# Mutating a minibinder against translation initiation factor IF-1

The target is translation initiation factor IF-1 from Alphaproteobacteria.

Target sequence: MAKTEPIIVTGEVIKVLPKETKFKVKLSDSEHIITAYISGKIRMHHIKIIRGDKVDVEMTPYDLNMGRITHRHK

Starting binder: GLDIEVLIRAFANGVDEGKEYALLMIRMTIRDKADPSKVRREALVLKLPLAELERRGYYEVVVTLKGGSIVRLTINYTPAPDGHPKFEIIVN

A model of the two together, with the target as the first chain:
């Protein structure tokens, strides 16, 4: 269980994967692309994530290729 | 002005399009010199070309903070035969 402070990075959605639960996100100031999934809050509020959206992604130091989308910017 | 400290949280390497790269997760702690009790943190995952790091011993990046301030970082790289290279980040 992660008691460590989550690390929040920003990025842009570049691809929506099938079932619209996972996304490819290009991280800000970087050419690094991760696979991110949506948080339960985003799903429950019916927030649709599309290509081009700017997002906050929660990551851990244990996997630099995966993250969780927690916020969509306007 | 701003006081900026950089902490390396994680490192990984990989290959993309036949070129080796390093991933470096950093956290910047940003303090306003006028109010040092107010602390802001921003995180990045940098993707760095290993060939350039090995050739030059360093790589330079420019980062735009939330709020628009620009930070220049020098990432010094010391290769190690044991597979645990060392990174040092200097804020310019």
């Amino acid at each position: 269980m992660a008691k460590t402070e989550p690390i929040i990075v920003t990025g842009e959605v570049i691809k929506v994967l099938p079932k619209e639960t996972k996304f490819k996100v290009k991280l800000s100031d970087s050419e690094h692309i991760i696979t991110a999934y949506i948080s339960g809050k985003i799903r429950m509020h019916h927030i649709k994530i599309i290509r081009g959206d700017k997002v906050d992604v929660e990551m851990t130091p244990y996997d630099l290729n995966m993250g969780r989308i927690t916020h969509r910017h306007k | 002005g701003l006081d900026i400290e950089v902490l390396i949280r994680a490192f990984a390497n990989g290959v993309d399009e036949g070129k080796e790269y390093a991933l470096l997760m950093i956290r910047m702690t940003i303090r306003d010199k006028a109010d040092p009790s107010k602390v802001r943190r921003e995180a990045l995952v940098l993707k760095l070309p290993l060939a350039e790091l090995e050739r030059r011993g360093y790589y330079e990046v420019v980062v735009t903070l939330k709020g628009g301030s620009i930070v220049r970082l020098t990432i010094n790289y010391t290769p190690a035969p044991d597979g645990h290279p060392k990174f040092e980040i200097i804020v310019n």

All structures and binding effects described here come from computation, and none has been measured.

## 1. L23H and V63Y

If we make L23H and V63Y in the starting binder, do we lose affinity?

Yes, predicted affinity falls sharply, so the start remains the incumbent, the best design so far. Binder L23, on strand 2, rests against target H32 and L64, while binder V63, on strand 4, only grazes target D29. The mutant cannot be placed reliably on the target. Losing leucine's hydrophobic contact is a plausible cause, but either mutation could be responsible.

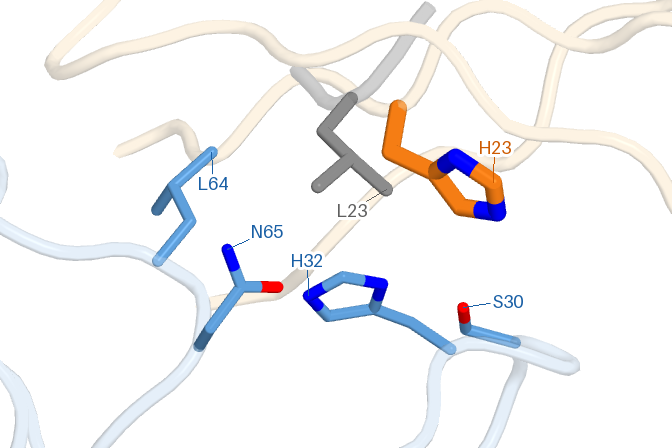
L23H near target H32 and L64, with the old side chain in gray, the new one in orange and target residues in blue. Only one of the repeated predictions is pictured each time, with dashes for its possible hydrogen bonds; the text goes by what most predictions agree on, which may be fewer bonds.

## 2. A43V

How should the A43V mutant rank against the incumbent?

Level with it in predicted binding, so A43 stays. This strand 3 alanine brushes target I7, I8 and V9, and valine makes fuller contact with I7 and V9. Meanwhile, binder M25 loses its contacts with target M59, T60 and P61, which may cancel the gain.

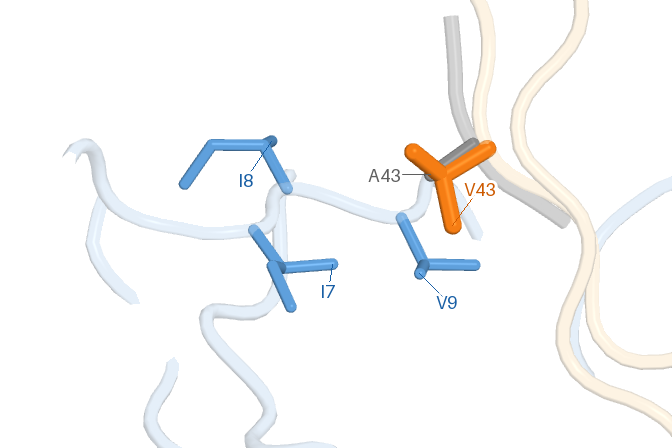
A43V beside target I7, I8 and V9.

## 3. L23Q and M25Y

Is combining L23Q with M25Y favorable or unfavorable for binding?

Strongly unfavorable, by prediction. Both positions lie on strand 2, where binder L23 meets target H32 and L64, and binder M25 lies among target I7, M59, T60, P61 and L64. No dependable complex emerges for the mutant. A polar glutamine and a bulky, stiffer tyrosine may both suit this largely hydrophobic surface poorly.

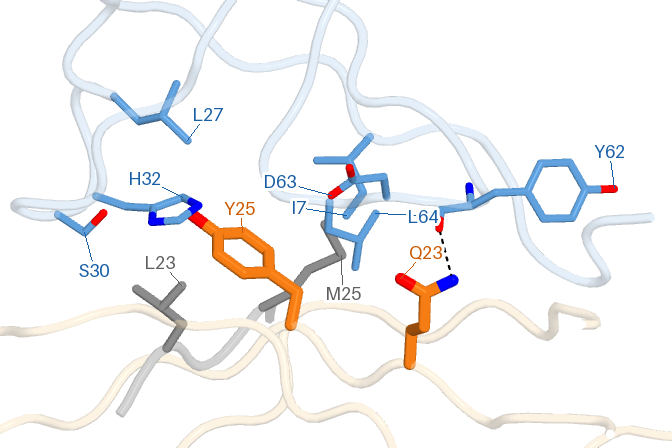
M25Y and L23Q with target residues including I7, L27, H32 and L64.

## 4. R9W and L46K

I'm considering ordering the mutant with R9W and L46K. Does it bind better or worse than the incumbent?

Worse; predicted binding drops. Binder R9, on strand 1, lies against target I7, and binder L46, on strand 3, skims target D29 and S30. The mutant's placement is too uncertain to show what tryptophan or lysine does, so the contacts leave the loss unexplained.

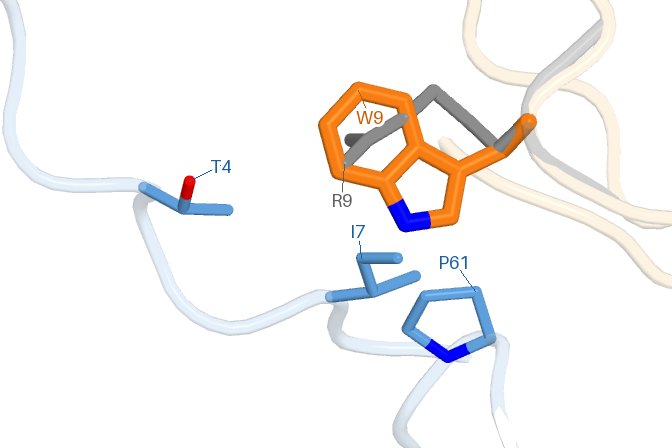
R9W near target T4, I7 and P61.

## 5. L23M

Does making L23M cost us affinity?

Yes, computed affinity falls a long way. Leucine's contact with target H32 and L64 gives way to a complex too uncertain to read. Methionine is also hydrophobic, but it is longer, unbranched and more flexible, which suggests that this site depends on shape as well as greasiness.

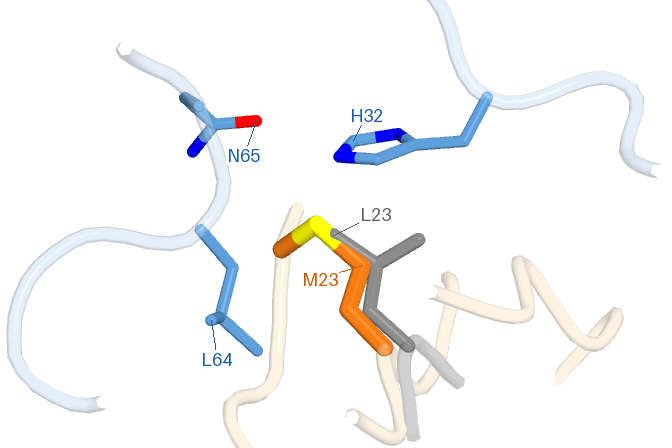
L23M beside target H32, L64 and N65.

## 6. L23S

Where does the L23S mutant rank relative to the incumbent?

Far below it in predicted binding, with no trustworthy bound arrangement. Serine is small and polar, and probably cannot cover target H32 and L64 as leucine does. As with methionine, changing binder position 23 alone is enough for a large loss.

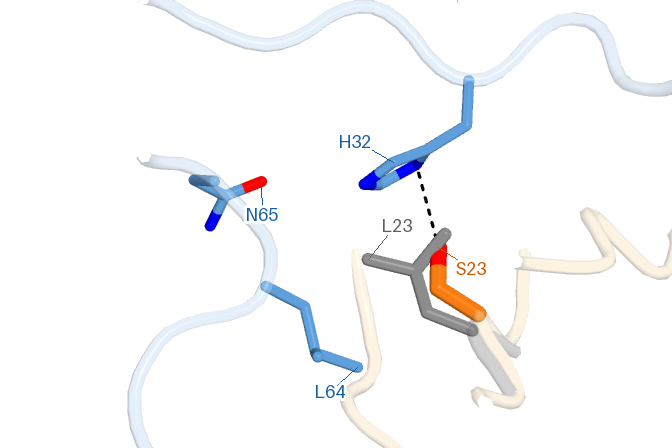
L23S with target H32, L64 and N65.

## 7. K66T

Is K66T favorable or unfavorable for binding?

Neither; it looks neutral in the prediction and is not kept. Binder K66 sits in a loop and makes glancing contact with target T10, whereas threonine finds no lasting partner. Binder M25 also loses touch with target M59 and P61. The lysine appears to contribute little.

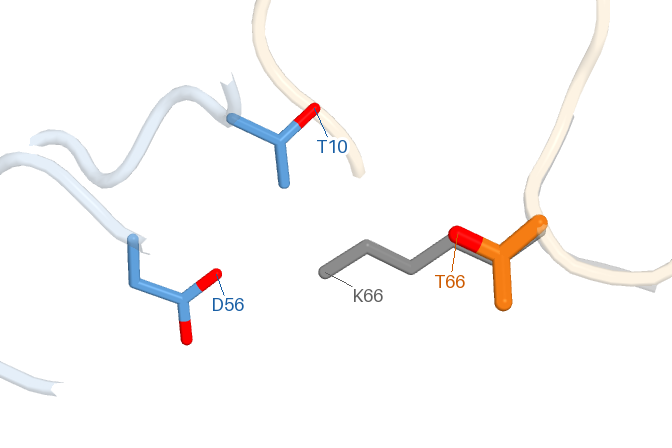
K66T near target T10 and D56.

## 8. A43V and V45S

If I order A43V with V45S, should I expect better or worse binding than the incumbent's?

Much worse; modelled binding drops steeply. On strand 3, binder V45 nestles against target L27, H32 and M59 and makes a backbone hydrogen bond to target S30. The mutant has no reliable placement. Since A43V alone is about neutral, V45S is the likely cause: serine can offer the same backbone bond but little of valine's hydrophobic surface.

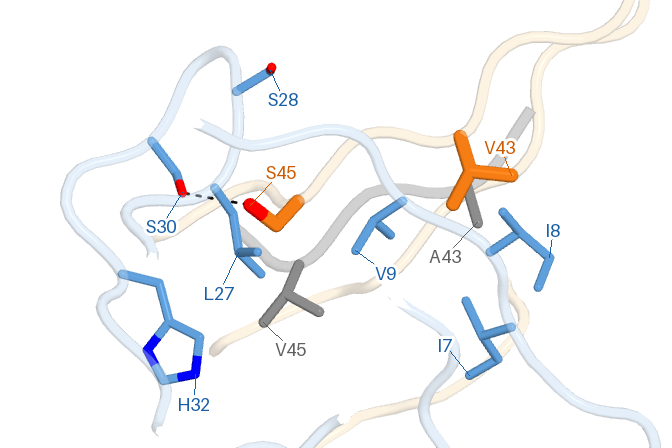
V45S and A43V with target residues including I7, V9, L27, S30 and H32.

## 9. L23V and V62D

If we introduce L23V and V62D, do we give up affinity?

Yes, predicted affinity falls. Binder V23 still reaches target H32 and L64, and binder R9 gains a hydrogen bond to the backbone of target E5. Binder position 62, on strand 4, has no consistent target contact before or after. The contacts do not explain the loss, though the shorter valine may fit less snugly, or aspartate, a poor strand former, may unsettle the sheet.

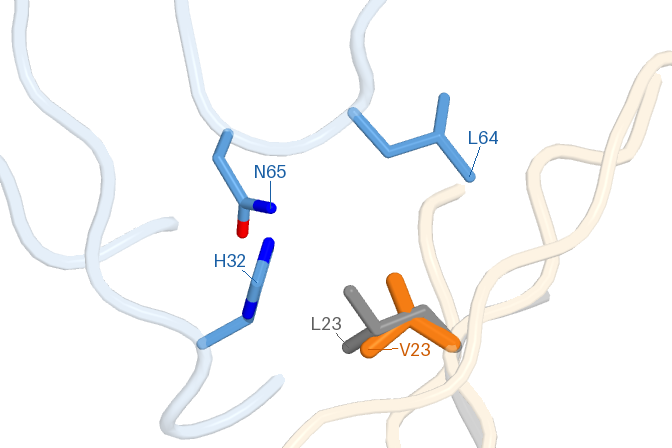
L23V beside target H32, L64 and N65.

## 10. A10R and L44A

How does the mutant carrying A10R and L44A rank against the incumbent?

Below it in computed binding. On strand 1, binder R10 keeps alanine's contacts with target P61 and L64 and adds a hydrogen bond to the P61 backbone. Binder T64 also gains hydrogen bonds to target D29. On strand 3, L44A gives up faint contacts with target S28 and D29 while still grazing V9. The contacts offer no clear reason for the decline, and extra hydrogen bonds evidently do not guarantee a better design.

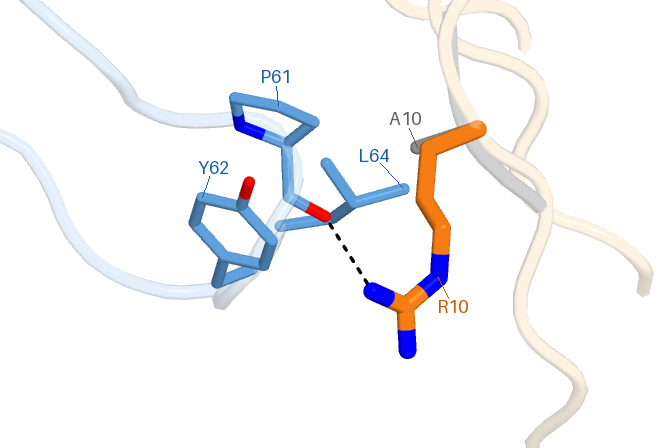
A10R near target P61, Y62 and L64.

## 11. M25Y and K47H

Are M25Y and K47H together favorable or unfavorable?

Highly unfavorable for predicted binding. Binder M25 covers the target patch around I7, M59 and L64, and binder K47, on strand 3, leans on target E31 and H32. How the mutant would sit is unresolved. Both mutants containing M25Y fare very badly, hinting that the ring does not fit, but neither tests it alone.

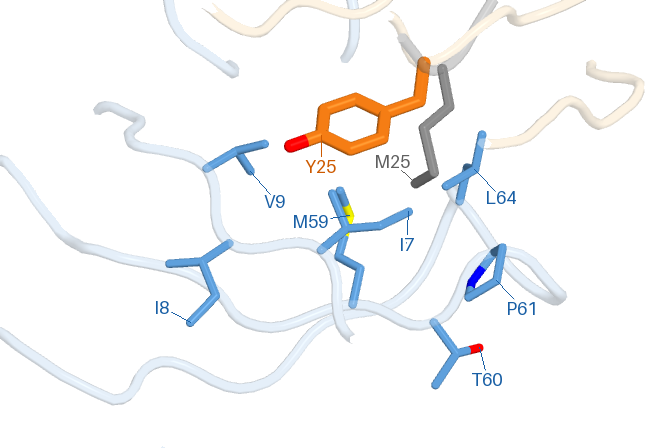
M25Y among target residues including I7, M59, T60, P61 and L64.

## 12. G14Q and K66R

I'm weighing an order for G14Q with K66R. Is it a better or worse binder than the incumbent?

Far better; predicted binding improves greatly, and this mutant becomes the incumbent. On strand 1, binder G14 has no stable target contact, whereas glutamine hydrogen-bonds to target N65. In the loop, K66R trades a light touch on target T10 for a salt bridge with target D56, plausibly helped by arginine's longer reach and broad charged group. Binder T64 also gains a backbone hydrogen bond to target D29. The two mutations' shares of the gain cannot be separated.

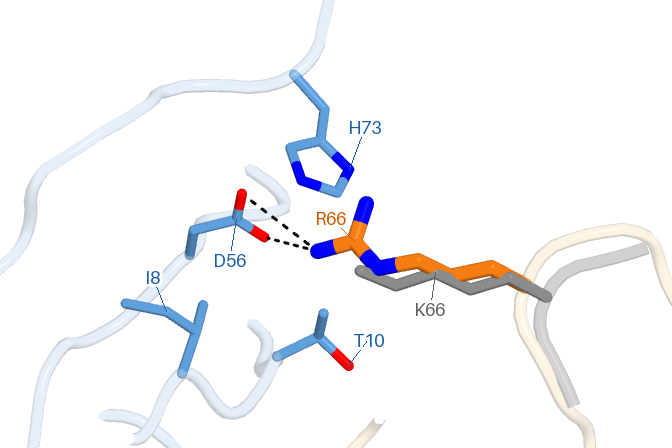
K66R with target I8, T10, D56 and H73.

## 13. L44K

If we add L44K to this new incumbent, do we lose affinity?

Yes, modelled affinity falls, and the incumbent stands. Leucine only brushes target V9, while lysine lies against target D29 and forms a salt bridge with it. Contacts also change along strand 1: binder F11 picks up target I7 and P61, and binder A12 meets P61, but binder A10 leaves target P61 and L64, and binder Q14 loses its bond to target N65. These losses may outweigh the salt bridge.

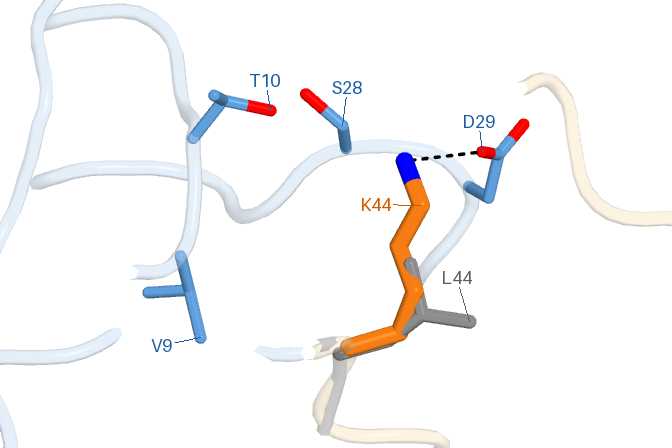
L44K near target V9, T10, S28 and D29.

## 14. A43L and L46F

Where should A43L with L46F be ranked against the incumbent?

Far below it, the prediction says. Both strand 3 residues make only light contact beforehand, binder A43 with target I7, I8 and V9, and binder L46 with target D29 and S30. Larger side chains may crowd the interface, but without a credible model of the bound mutant, that remains a guess.

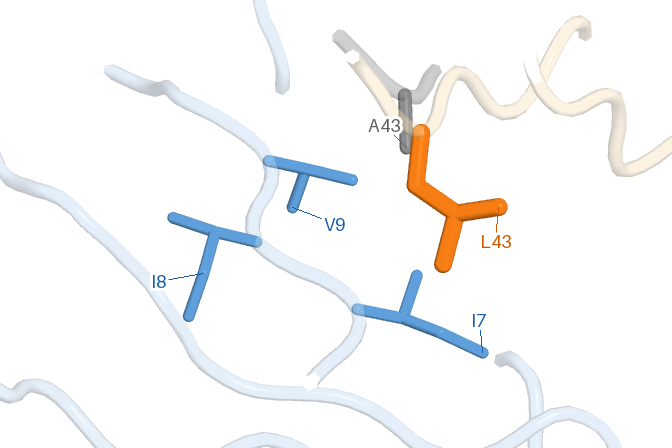
A43L beside target I7, I8 and V9, with the mutant laid onto the earlier design's pose.

## 15. L23V and K47L

Is the pairing of L23V and K47L favorable or unfavorable?

Very unfavorable for computed binding, and the mutant finds no convincing position on the target. In the incumbent, binder L23 and K47 both touch target H32, and they also meet target L64 and E31, respectively. The loss exceeds that of L23V with V62D, so losing lysine beside the acidic E31 may add to the damage, although the parent designs differ too.

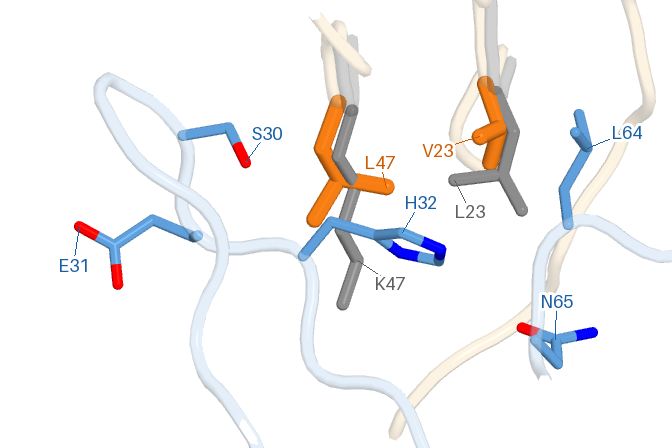
K47L and L23V with target residues including E31, H32 and L64.

## 16. R9L

Before I order the R9L mutant, does it bind better or worse than the incumbent?

Better; predicted binding improves, and R9L joins G14Q and K66R in the incumbent. Both arginine and leucine rest on target I7, but leucine probably makes the better neighbor because it brings no charge to a hydrophobic contact. The gain comes even though binder T64 loses its backbone hydrogen bond to target D29.

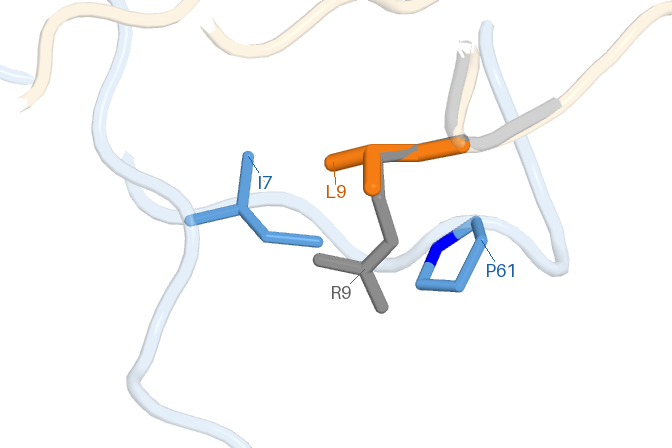
R9L beside target I7 and P61.

## 17. L9F

If we now make L9F, is any affinity lost?

Yes, expected affinity falls, so leucine stays. Phenylalanine contacts target I7 just as leucine does, so the contacts alone do not account for the difference. A compact, branched side chain may fit against this isoleucine better than a flat ring.

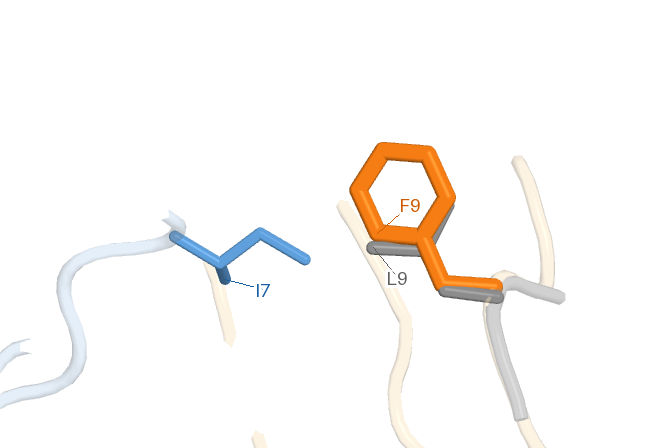
L9F next to target I7.

## 18. A22T and L44K

How should we rank A22T with L44K against the incumbent?

Above it in predicted binding, and both mutations are carried forward. L44K replaces a faint contact with target V9 with a salt bridge to target D29. That aspartate also gains contact with binder V63 and a backbone hydrogen bond with binder T64. Binder position 22, on strand 2, has no persistent target contact as either residue.

Unlike in mutant 13, the lysine arrives without costing binder Q14 its hydrogen bond. Threonine favors strands and may steady the sheet, but R9L is now present too, so the reversal cannot be assigned to A22T alone.

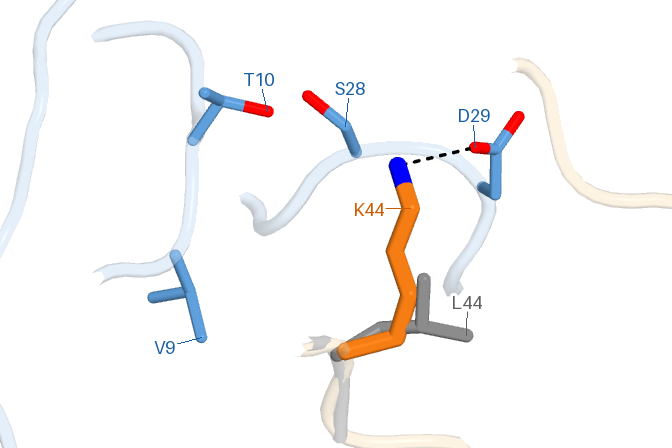
L44K with target V9, T10, S28 and D29.

## 19. V62K and T64N

Is V62K combined with T64N favorable or unfavorable?

Neither; predicted binding is about the same, and the incumbent stays. On strand 4, binder position 62 only skims target D29 as valine or lysine. Binder N64 keeps threonine's backbone hydrogen bond to D29 and adds further hydrogen bonding and closer contact. These may merely repay the cost of stripping water from polar groups.

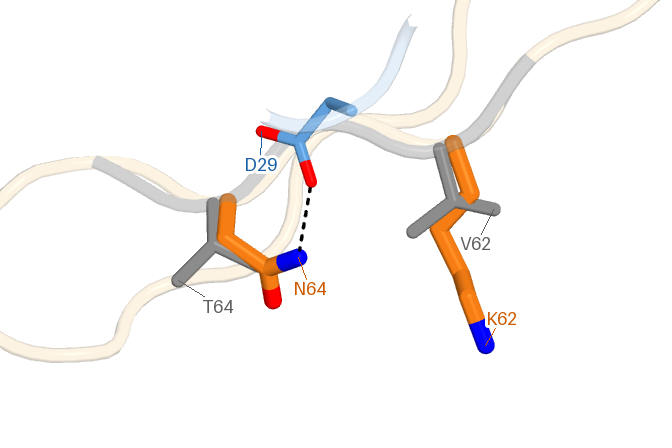
T64N and V62K near target D29.

## What does this target want from a binder?

The best design overall is mutant 18, which carries R9L, G14Q, A22T, L44K and K66R. It is predicted to bind far better than the start, with a confidently modelled interface.

Final binder: GLDIEVLILAFANQVDEGKEYTLLMIRMTIRDKADPSKVRREAKVLKLPLAELERRGYYEVVVTLRGGSIVRLTINYTPAPDGHPKFEIIVN

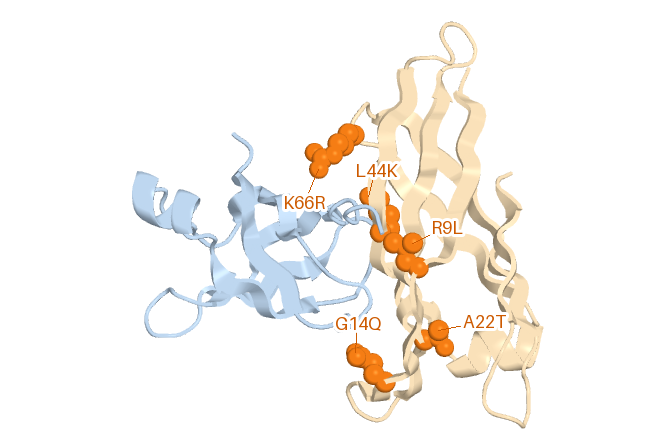
The whole final complex, with the target in pale blue, the binder in pale orange and side chains that differ from the start as orange spheres.

The predictions favor a closely fitted hydrophobic center. Binder L23 covers target H32 and L64, binder M25 spans target I7, M59, T60, P61 and L64, and binder V45 meets target L27, H32 and M59. The evidence is clearest for leucine at position 23, since positions 25 and 45 change only in double mutants. At binder position 9, leucine suits target I7 better than arginine or phenylalanine does.

Around that center, they favor matched polar partners: binder Q14 with target N65, binder R66 with target D56 and, in the presence of binder L9 and T22, binder K44 with target D29. In the final model, binder R27 and R41 also engage target E5, and binder K47 lies along target E31 and H32.

The predictions argue against replacing binder L23, even with methionine. Less directly, they also disfavor serine at binder position 45, tyrosine at 25, replacing K47, and enlarging 43 and 46 together. An added hydrogen bond or salt bridge is not enough in itself to raise predicted affinity, so each is best judged alongside what happens to the rest of the interface.